Interviewer: What is the target, and where does the binder sit?

Designer: It is an NTF2 fold immunity protein from Burkholderia. The site spans a helical stretch, strands and loops, mixing charged and polar residues with two leucines. Every structure and outcome here is computed, and none is confirmed by experiment.

Interviewer: The target sequence is: MQLPMTGGEMTPTERLTTFIADMLRWETALEAKRRALRGNQNSSVHEQMLTDARDALNQIFTEHLSAKALATKAQSRLDLLPSGRPPEFAQQVLDDTESKVGKTIYIETFNEKGLAQRLRYALVMEHDEPKIDAVYDWRRSTNKWEKQESI

The starting design, a 68-residue minibinder, is: MSKEERKKREKELEEILEDHKSQLKAKQKKLRHAGKYSDHAVKDLKSSIRNLKDDIKITKKMLREVRA

A model of the two together, with the target as the first chain:
């Protein structure tokens, strides 16, 4: 009998890939709803849309983020609910970039749309599960990774 | 790069520039009404505005290079 191909613990790369996929779906759904409601002057419909989007985002964050990131960095995106085009989360995880510094695992992504943005996610283990703790973007003007204020 | 590829890239960069300018204007408007937002969101707005201004400069530079 073959061992199951899945069913072991989630890897850091699998965590990040799943998070980005969930965020992309969330972001594109919100942007589509905003476009559909453009010109609709009923403020309660817009507020319900934002309430639903915030609830969905909070579920994604609760699943994937470290306790620290959920309490801090998540709050900005939950408050602002940004969306746009092209999608921020149209990112490709770069498998060959995984590294470990101390207890922190770093994985890079690349978003080829727009200005070809490079990102670096920091993951930590919580209760033996990898969780997303922070993200950095590569700033061409300084040639440095800058920690983002939000996830 | 062919002439056609260069023209396509120029158009892409122009669209990116206009999008970044629009995002900047929207975020600056939100910051003028900072009382509606948490302290953390205000900090994020300020950081995003700084980075958008930087990205606008980069995009303008890339446009000059494609147009040359």
């Amino acid at each position: 009998m073959q061992l199951p191909m899945t069913g072991g613990e989630m890897t850091p790369t699998e965590r990040l890939t799943t998070f980005i996929a969930d965020m992309l779906r969330w972001e594109t759904a919100l942007e589509a709803k905003r476009r559909a409601l453009r010109g609709n002057q009923n403020s309660s419909v817009h507020e319900q849309m934002l309430t639903d989007a915030r609830d969905a985002l909070n579920q994604i964050f609760t699943e994937h983020l470290s306790a620290k990131a959920l309490a801090t960095k998540a709050q900005s995106r939950l408050d602002l609910l940004p969306s746009g085009r092209p999608p921020e989360f149209a990112q490709q995880v770069l498998d060959d970039t995984e590294s470990k510094v101390g207890k922190t695992i770093y994985i890079e992504t690349f978003n080829e749309k727009g200005l070809a943005q490079r990102l670096r996610y920091a993951l930590v283990m919580e209760h033996d599960e990898p969780k997303i703790d922070a993200v950095y973007d590569w700033r061409r003007s300084t040639n440095k990774w800058e920690k983002q204020e939000s996830i | 790069m062919s002439k056609e590829e260069r023209k396509k890239r120029e158009k892409e960069l122009e669209e990116i520039l206009e999008d970044h300018k629009s995002q900047l204007k929207a975020k600056q408007k939100k910051l003028r009404h900072a009382g509606k937002y948490s302290d953390h969101a205000v900090k994020d707005l300020k950081s995003s505005i700084r980075n958008l201004k930087d990205d606008i400069k980069i995009t303008k530079k890339m446009l000059r290079e494609v147009r040359a």

How do they meet?

Designer: The binder's first helix rests against target Gly114 and Leu115, and the loop after it meets target Asp79 and Leu80. Its second helix supplies most of the interface, reaching from target Ser76 and Glu149 to Arg139.

Interviewer: Does p.Lys43Tyr + p.Asp44Thr make the binder stick better?

Designer: No, predicted binding is worse. In the binder's second helix, Lys43 forms a salt bridge with target Glu149, while Asp44 hydrogen-bonds to target Ser76 and Ser150. Both charges disappear, but the variant cannot be placed reliably, so its contacts are unknown. The starting design remains the incumbent, the best so far and the base for each new variant.

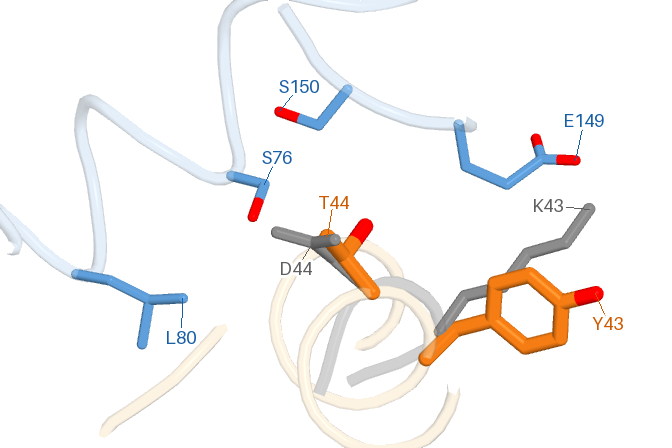
Binder p.Lys43Tyr + p.Asp44Thr near target Ser76, Glu149 and Ser150, with old side chains gray, new ones orange and target residues blue. These views use one predicted model apiece and draw its polar contacts as dashes; the description keeps to bonds found in a majority of the models.

Interviewer: Is p.Asp44Ser + p.Asp54Asn a weaker or stronger partner?

Designer: Weaker, the prediction suggests, with no dependable placement. Serine may be too short to replace Asp44's hydrogen bonds. Farther along that helix, Asp54 pairs with target Arg139 and hydrogen-bonds to Ser141, and neutral asparagine cannot keep the salt bridge.

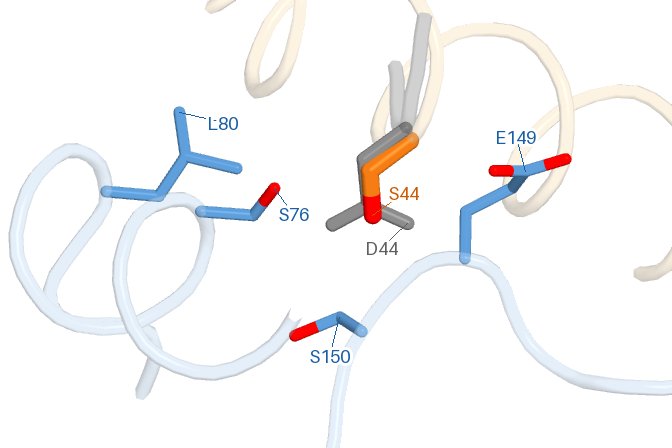
Binder p.Asp44Ser beside target Ser76 and Ser150.

Interviewer: True or false: p.Lys43Asn + p.Asp44Arg would favor binding.

Designer: False; it is expected to disfavor binding strongly. The new contacts are uncertain, but target Glu149 loses its lysine partner, and a long, positive arginine probably fits poorly where aspartate links the target's two serines.

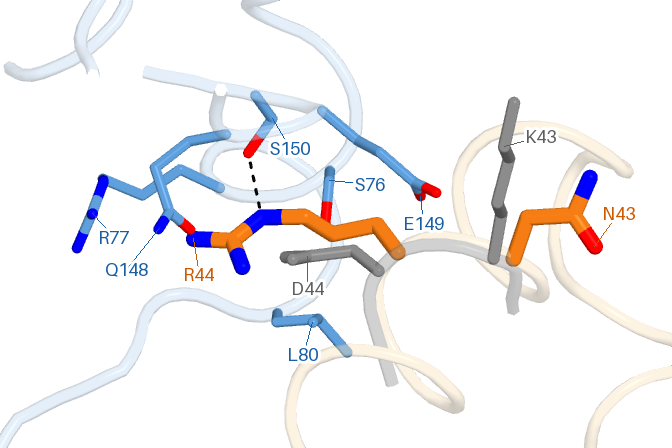
Binder p.Lys43Asn + p.Asp44Arg with target Ser76, Arg77, Glu149 and Ser150.

Interviewer: Does p.Ile16Ser + p.Ser38Arg + p.Lys43Tyr improve binding?

Designer: No, modelled binding is far worse, and the arrangement is unresolved. Three regions change together: binder Ile16 lies against target Gly114 and Leu115, loop residue Ser38 hydrogen-bonds to target Asp79, and Lys43 pairs with target Glu149. Lost hydrophobic surface, added bulk or lost charge could each contribute.

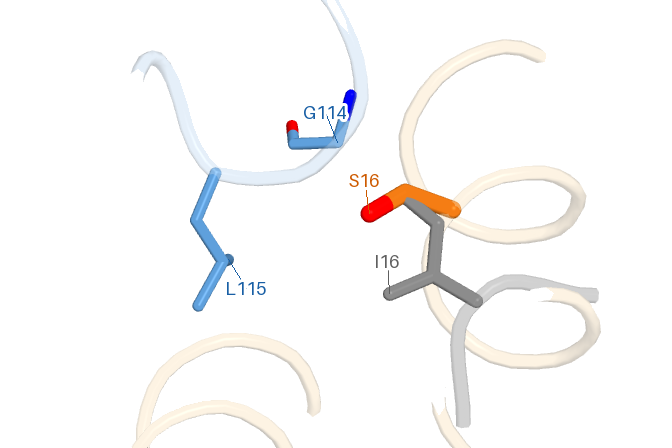
Binder p.Ile16Ser beside target Gly114 and Leu115.

Interviewer: Is p.His40Tyr + p.Arg50Lys weaker or stronger?

Designer: Much stronger, by prediction. Early in the second helix, binder His40 touches target Thr72 and Ser76 and hydrogen-bonds to the Glu149 backbone. Tyrosine gives up that bond but lies across target Thr72, Gln75 and Ser76, while binder Tyr37 gains contact with target Asp79. Lys50 keeps arginine's salt bridge to target Glu146. The larger ring is a plausible explanation, though neither mutation is isolated. Both carry forward in the new incumbent.

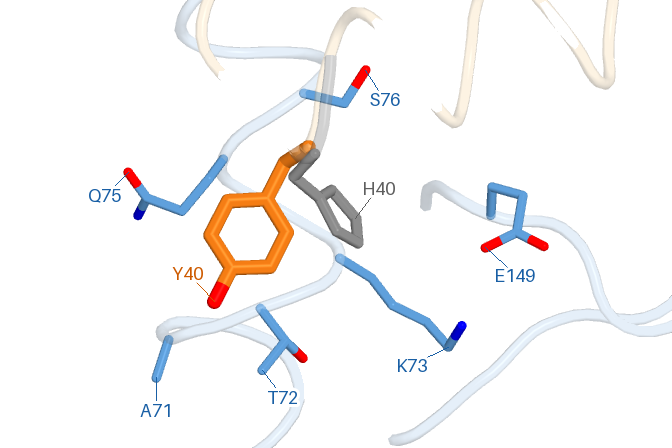
Binder p.His40Tyr among target Thr72, Gln75, Ser76 and Glu149.

Interviewer: True or false: relative to that incumbent, p.Tyr40Met + p.Asp55Arg + p.Thr59Val would favor binding.

Designer: False; computed binding falls sharply, leaving no trustworthy pose. Besides removing the Tyr40 ring, this reverses the charge of binder Asp55, which touches target Leu115 and pairs with Arg139. Two arginines may repel there. Binder Thr59, a turn farther on, only grazes Leu115 to begin with.

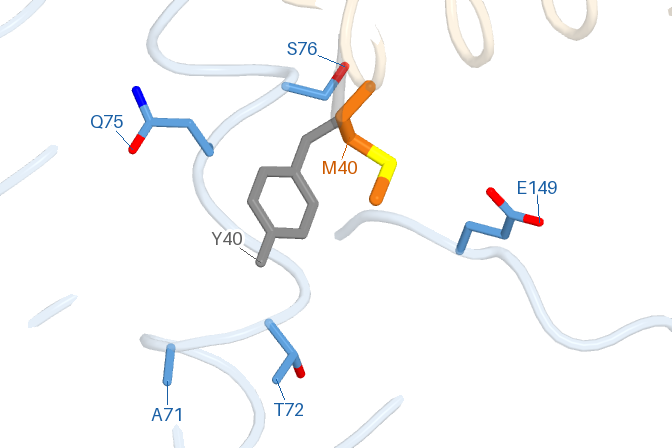
Binder p.Tyr40Met near target Thr72, Gln75 and Ser76.

Interviewer: Does p.His20Tyr + p.Asp44Leu make it stick better?

Designer: No, predicted binding is much worse. In the first helix, Tyr20 touches target Leu115 as histidine does, and binder Ile58 now reaches it too. Leu44 sits against target Ser76, Glu149 and Ser150, but its side chain cannot hydrogen-bond. Filling this polar spot with hydrocarbon seems a poor exchange.

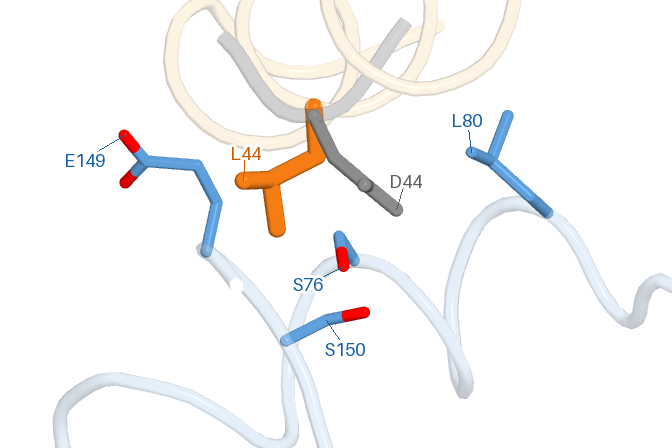
Binder p.Asp44Leu with target Ser76, Glu149 and Ser150.

Interviewer: Is p.Ala41Leu + p.Ile58Tyr a weaker or stronger partner?

Designer: Far weaker, as modelled. Binder Ala41 nestles against target Asp79 and Leu80; leucine meets Ser76 and Leu80 instead. Binder Tyr37 loses its packing and Ser38 its backbone hydrogen bond to Asp79, suggesting that the bulk dislodges the loop. Tyr58 adds target Leu115 to isoleucine's contact with Arg140, and binder Lys30 gains target Leu80, evidently without compensating.

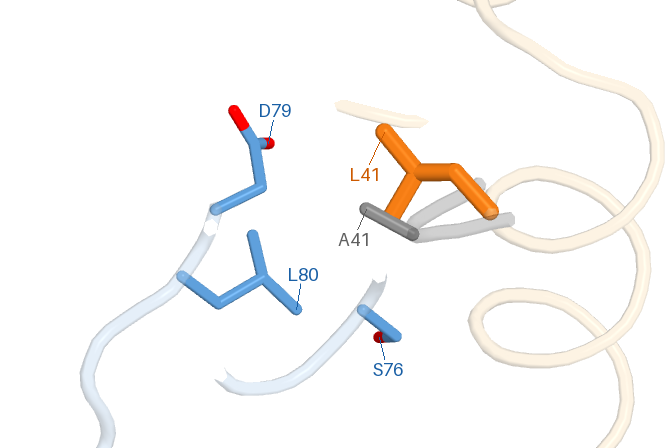
Binder p.Ala41Leu beside target Ser76, Asp79 and Leu80.

Interviewer: True or false: p.Asp44Met + p.Asp55Arg would favor binding.

Designer: False; a large loss is predicted. Without a reliable placement I can only infer why: methionine poorly replaces Asp44's hydrogen bonds, and Arg55 puts positive charge where target Arg139 has an acidic partner.

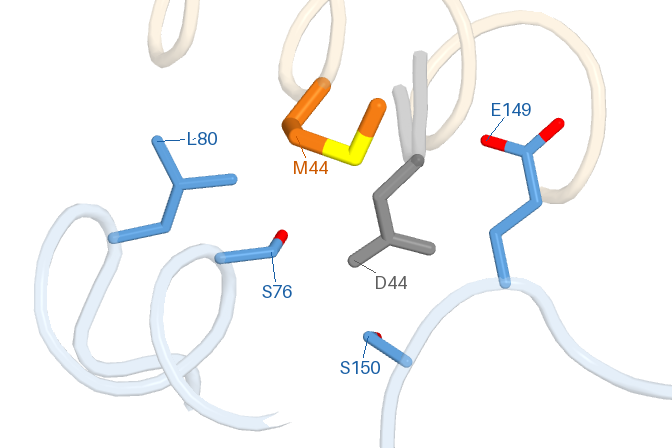
Binder p.Asp44Met near target Ser76 and Ser150.

Interviewer: Does p.Tyr37Ser + p.Asp44His improve binding?

Designer: No, computed binding is far worse, with the pose in doubt. Serine lacks the ring that binder Tyr37 lays on target Asp79 and Leu80. Histidine can hydrogen-bond, but its shape and charge may not suit Asp44's place between the target serines.

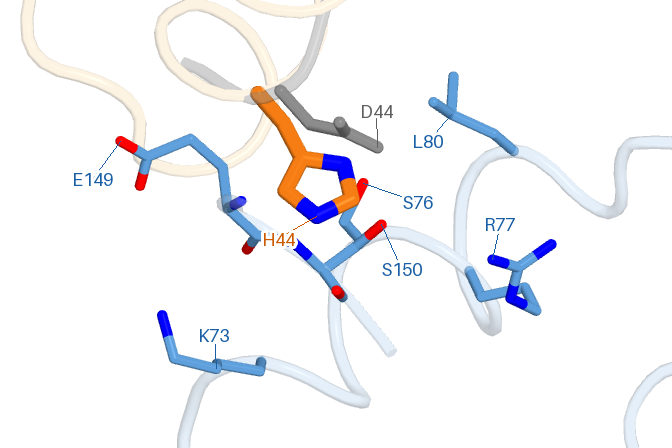
Binder p.Asp44His, laid onto the incumbent's pose, near target Ser76, Glu149 and Ser150.

Interviewer: Is p.His20Leu + p.Tyr40Gly weaker or stronger?

Designer: Weaker, in the prediction. Leu20 fails to hold histidine's contact with target Leu115, so hydrophobicity alone may not suffice there. Gly40, having no side chain, leaves target Thr72 and Gln75 and just brushes Ser76. Binder Tyr37 and Ala41 also lose target Asp79, although Ala41 picks up Ser76.

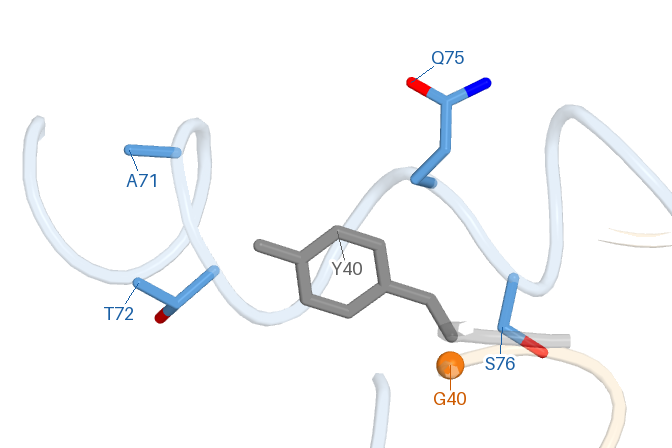
Binder p.Tyr40Gly with target Thr72, Gln75 and Ser76.

Interviewer: True or false: p.Tyr37Val + p.Tyr40Asn would favor binding.

Designer: False; modelled binding drops steeply. Both tyrosines cover the target's helical stretch, whereas Val37 hardly reaches target Leu80 and Asn40 only skims Ser76. Binder Ile16 also loses target Leu115. The smaller side chains apparently cannot span the same surface.

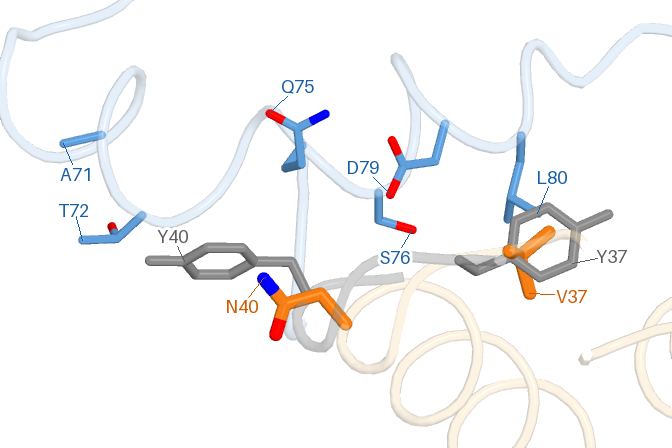
Binder p.Tyr37Val + p.Tyr40Asn along target Thr72, Gln75, Ser76, Asp79 and Leu80.

Interviewer: Does p.Asp19Leu + p.Asp44Asn make it stick better?

Designer: No, expected binding is much worse, and no clear pose emerges. Binder Asp19, in the first helix, has no persistent target contact, so suspicion falls on position 44. Asparagine keeps roughly aspartate's size but loses the charge and swaps an acceptor for a donor. The carboxylate itself may matter, though Leu19 could contribute indirectly.

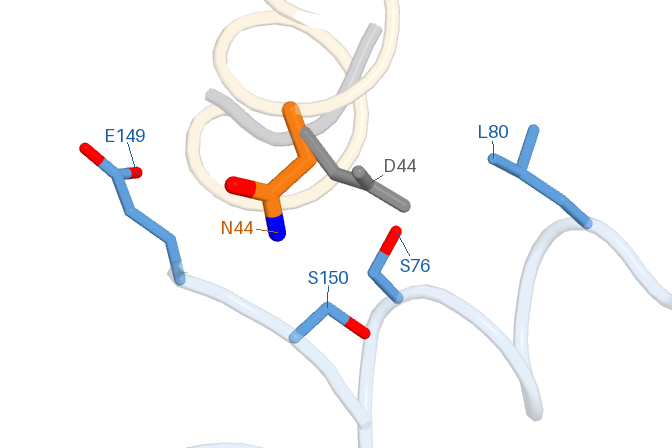
Binder p.Asp44Asn beside target Ser76 and Ser150.

Interviewer: Is p.Lys30Gln + p.Tyr40Met + p.Asp55Glu a weaker or stronger partner?

Designer: Weaker, as computed, and the binder shifts. In the first helix, Gln30 turns a glancing contact with target Leu80 into packing and a hydrogen bond to its backbone. But Met40 retains only target Ser76, and the longer Glu55 leaves target Arg139 and Leu115 for Arg140. Binder Ile16 loses its contacts too. New ones, including binder His20's bond to the target Gly114 backbone, seem insufficient to offset this.

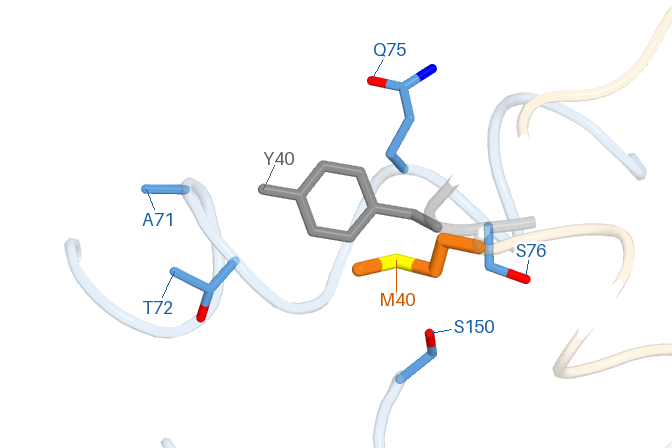
Binder p.Tyr40Met among target Thr72, Gln75, Ser76 and Ser150.

Interviewer: True or false: p.Ile16Val + p.Tyr37Ile would favor binding.

Designer: False; it is predicted to disfavor binding. Val16 preserves the contacts with target Gly114 and Leu115, while Ile37 loses target Leu80 and scarcely meets Asp79. That points toward the missing ring, without clearing the smaller valine.

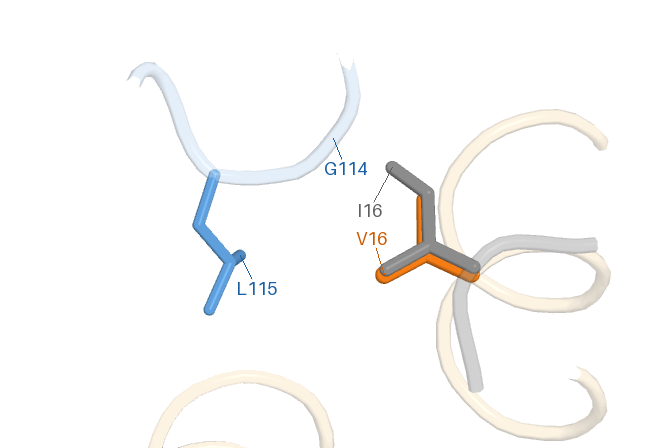
Binder p.Ile16Val next to target Gly114 and Leu115.

Interviewer: Does p.Ala41Phe + p.Asn51Asp + p.Asp55His improve binding?

Designer: No, modelled binding is far worse, and the new contacts cannot be assigned. Binder Asn51 has a backbone hydrogen bond with target Arg139 and also bonds to Glu146, which aspartate could repel. Phenylalanine may crowd Ala41's space, and histidine probably forfeits Asp55's salt bridge.

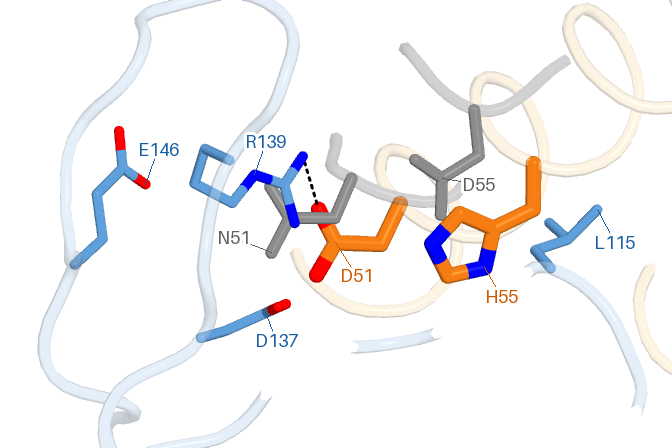
Binder p.Asn51Asp + p.Asp55His near target Leu115, Asp137, Arg139 and Glu146.

Interviewer: Is p.Arg6Lys + p.Tyr40Lys weaker or stronger?

Designer: Much weaker, by prediction. Binder position 6, in the first helix, makes no lasting contact either way. Lys40 trades tyrosine's packing for a salt bridge to target Glu149 and a hydrogen bond to its backbone. The binder shifts, its Asp19 and Gln23 replacing Ile16 against target Gly114 and Leu115. An attractive charge pair may cost more than it gains if it displaces packing.

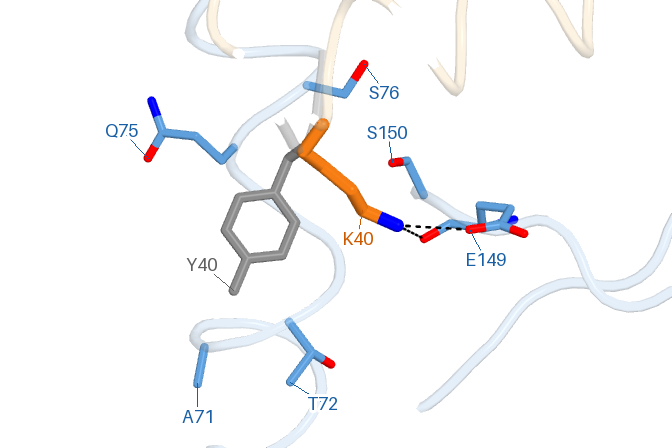
Binder p.Tyr40Lys with target Thr72, Gln75, Ser76 and Glu149.

Interviewer: True or false: p.Glu15Lys + p.His20Phe + p.Asp39Lys would favor binding.

Designer: True, predicted binding improves, and this becomes the incumbent. Phe20 keeps histidine's contact with target Leu115 using a more hydrophobic ring, which should suit leucine. Binder Ile58 joins it there, though that also happens with p.His20Tyr + p.Asp44Leu. Positions 15 and 39, one in each helix, have no stable target contact before or after. Contacts cannot explain any effect of those charge reversals, so the credit stays with the combination.

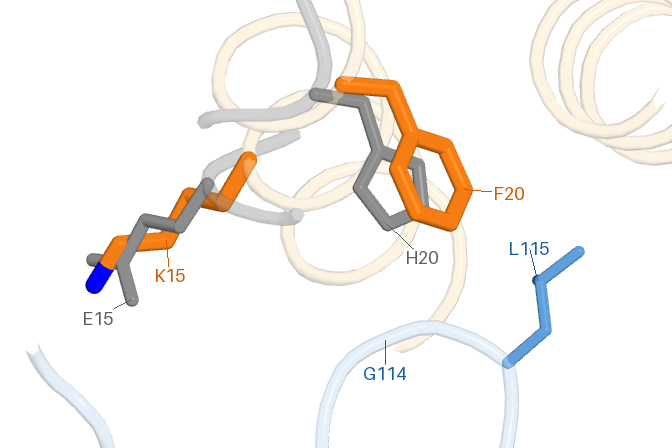
Binder p.Glu15Lys + p.His20Phe with target Gly114 and Leu115.

Interviewer: Which design is best overall?

Designer: The one carrying p.Glu15Lys + p.His20Phe + p.Asp39Lys + p.His40Tyr + p.Arg50Lys. It is predicted to bind far better than the start, with a confidently modelled interface.

Its sequence is: MSKEERKKREKELEKILEDFKSQLKAKQKKLRHAGKYSKYAVKDLKSSIKNLKDDIKITKKMLREVRA

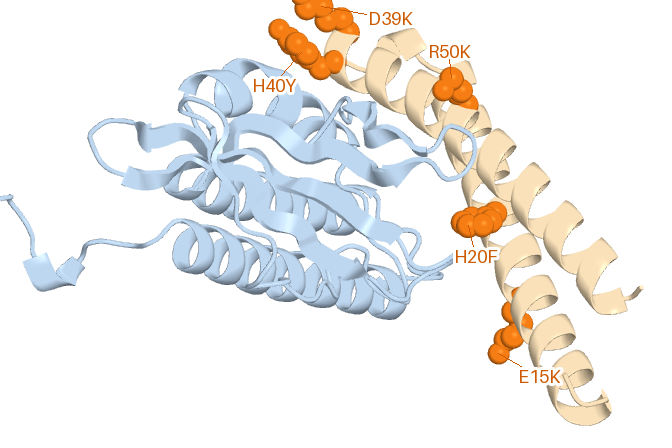
The final complex, with the target pale blue, the binder pale orange and side chains that differ from the start as orange spheres.

Interviewer: What does this target want from a binder?

Designer: The mutations all come in groups, so preferences at single positions are inferences. Along the target's helical stretch, the predictions favor tyrosines at binder positions 37 and 40, a small Ala41, and Ser38 hydrogen-bonding to target Asp79. They also favor binder Asp44 between target Ser76 and Ser150; every variant replacing it fares worse.

Around target Leu115, they favor hydrophobic side chains: binder Ile16, Phe20 and Ile58, joined by Met62 in the final model. The preferred designs keep complementary charges, with binder Lys43 facing target Glu149, Lys50 facing Glu146, and Asp54 and Asp55 facing Arg139, supported by the binder's neutral Asn51.

The predictions argue against removing either tyrosine ring, enlarging position 41, neutralizing or reversing the interface aspartates, and gaining a new contact at the price of shifting the binder off its existing ones.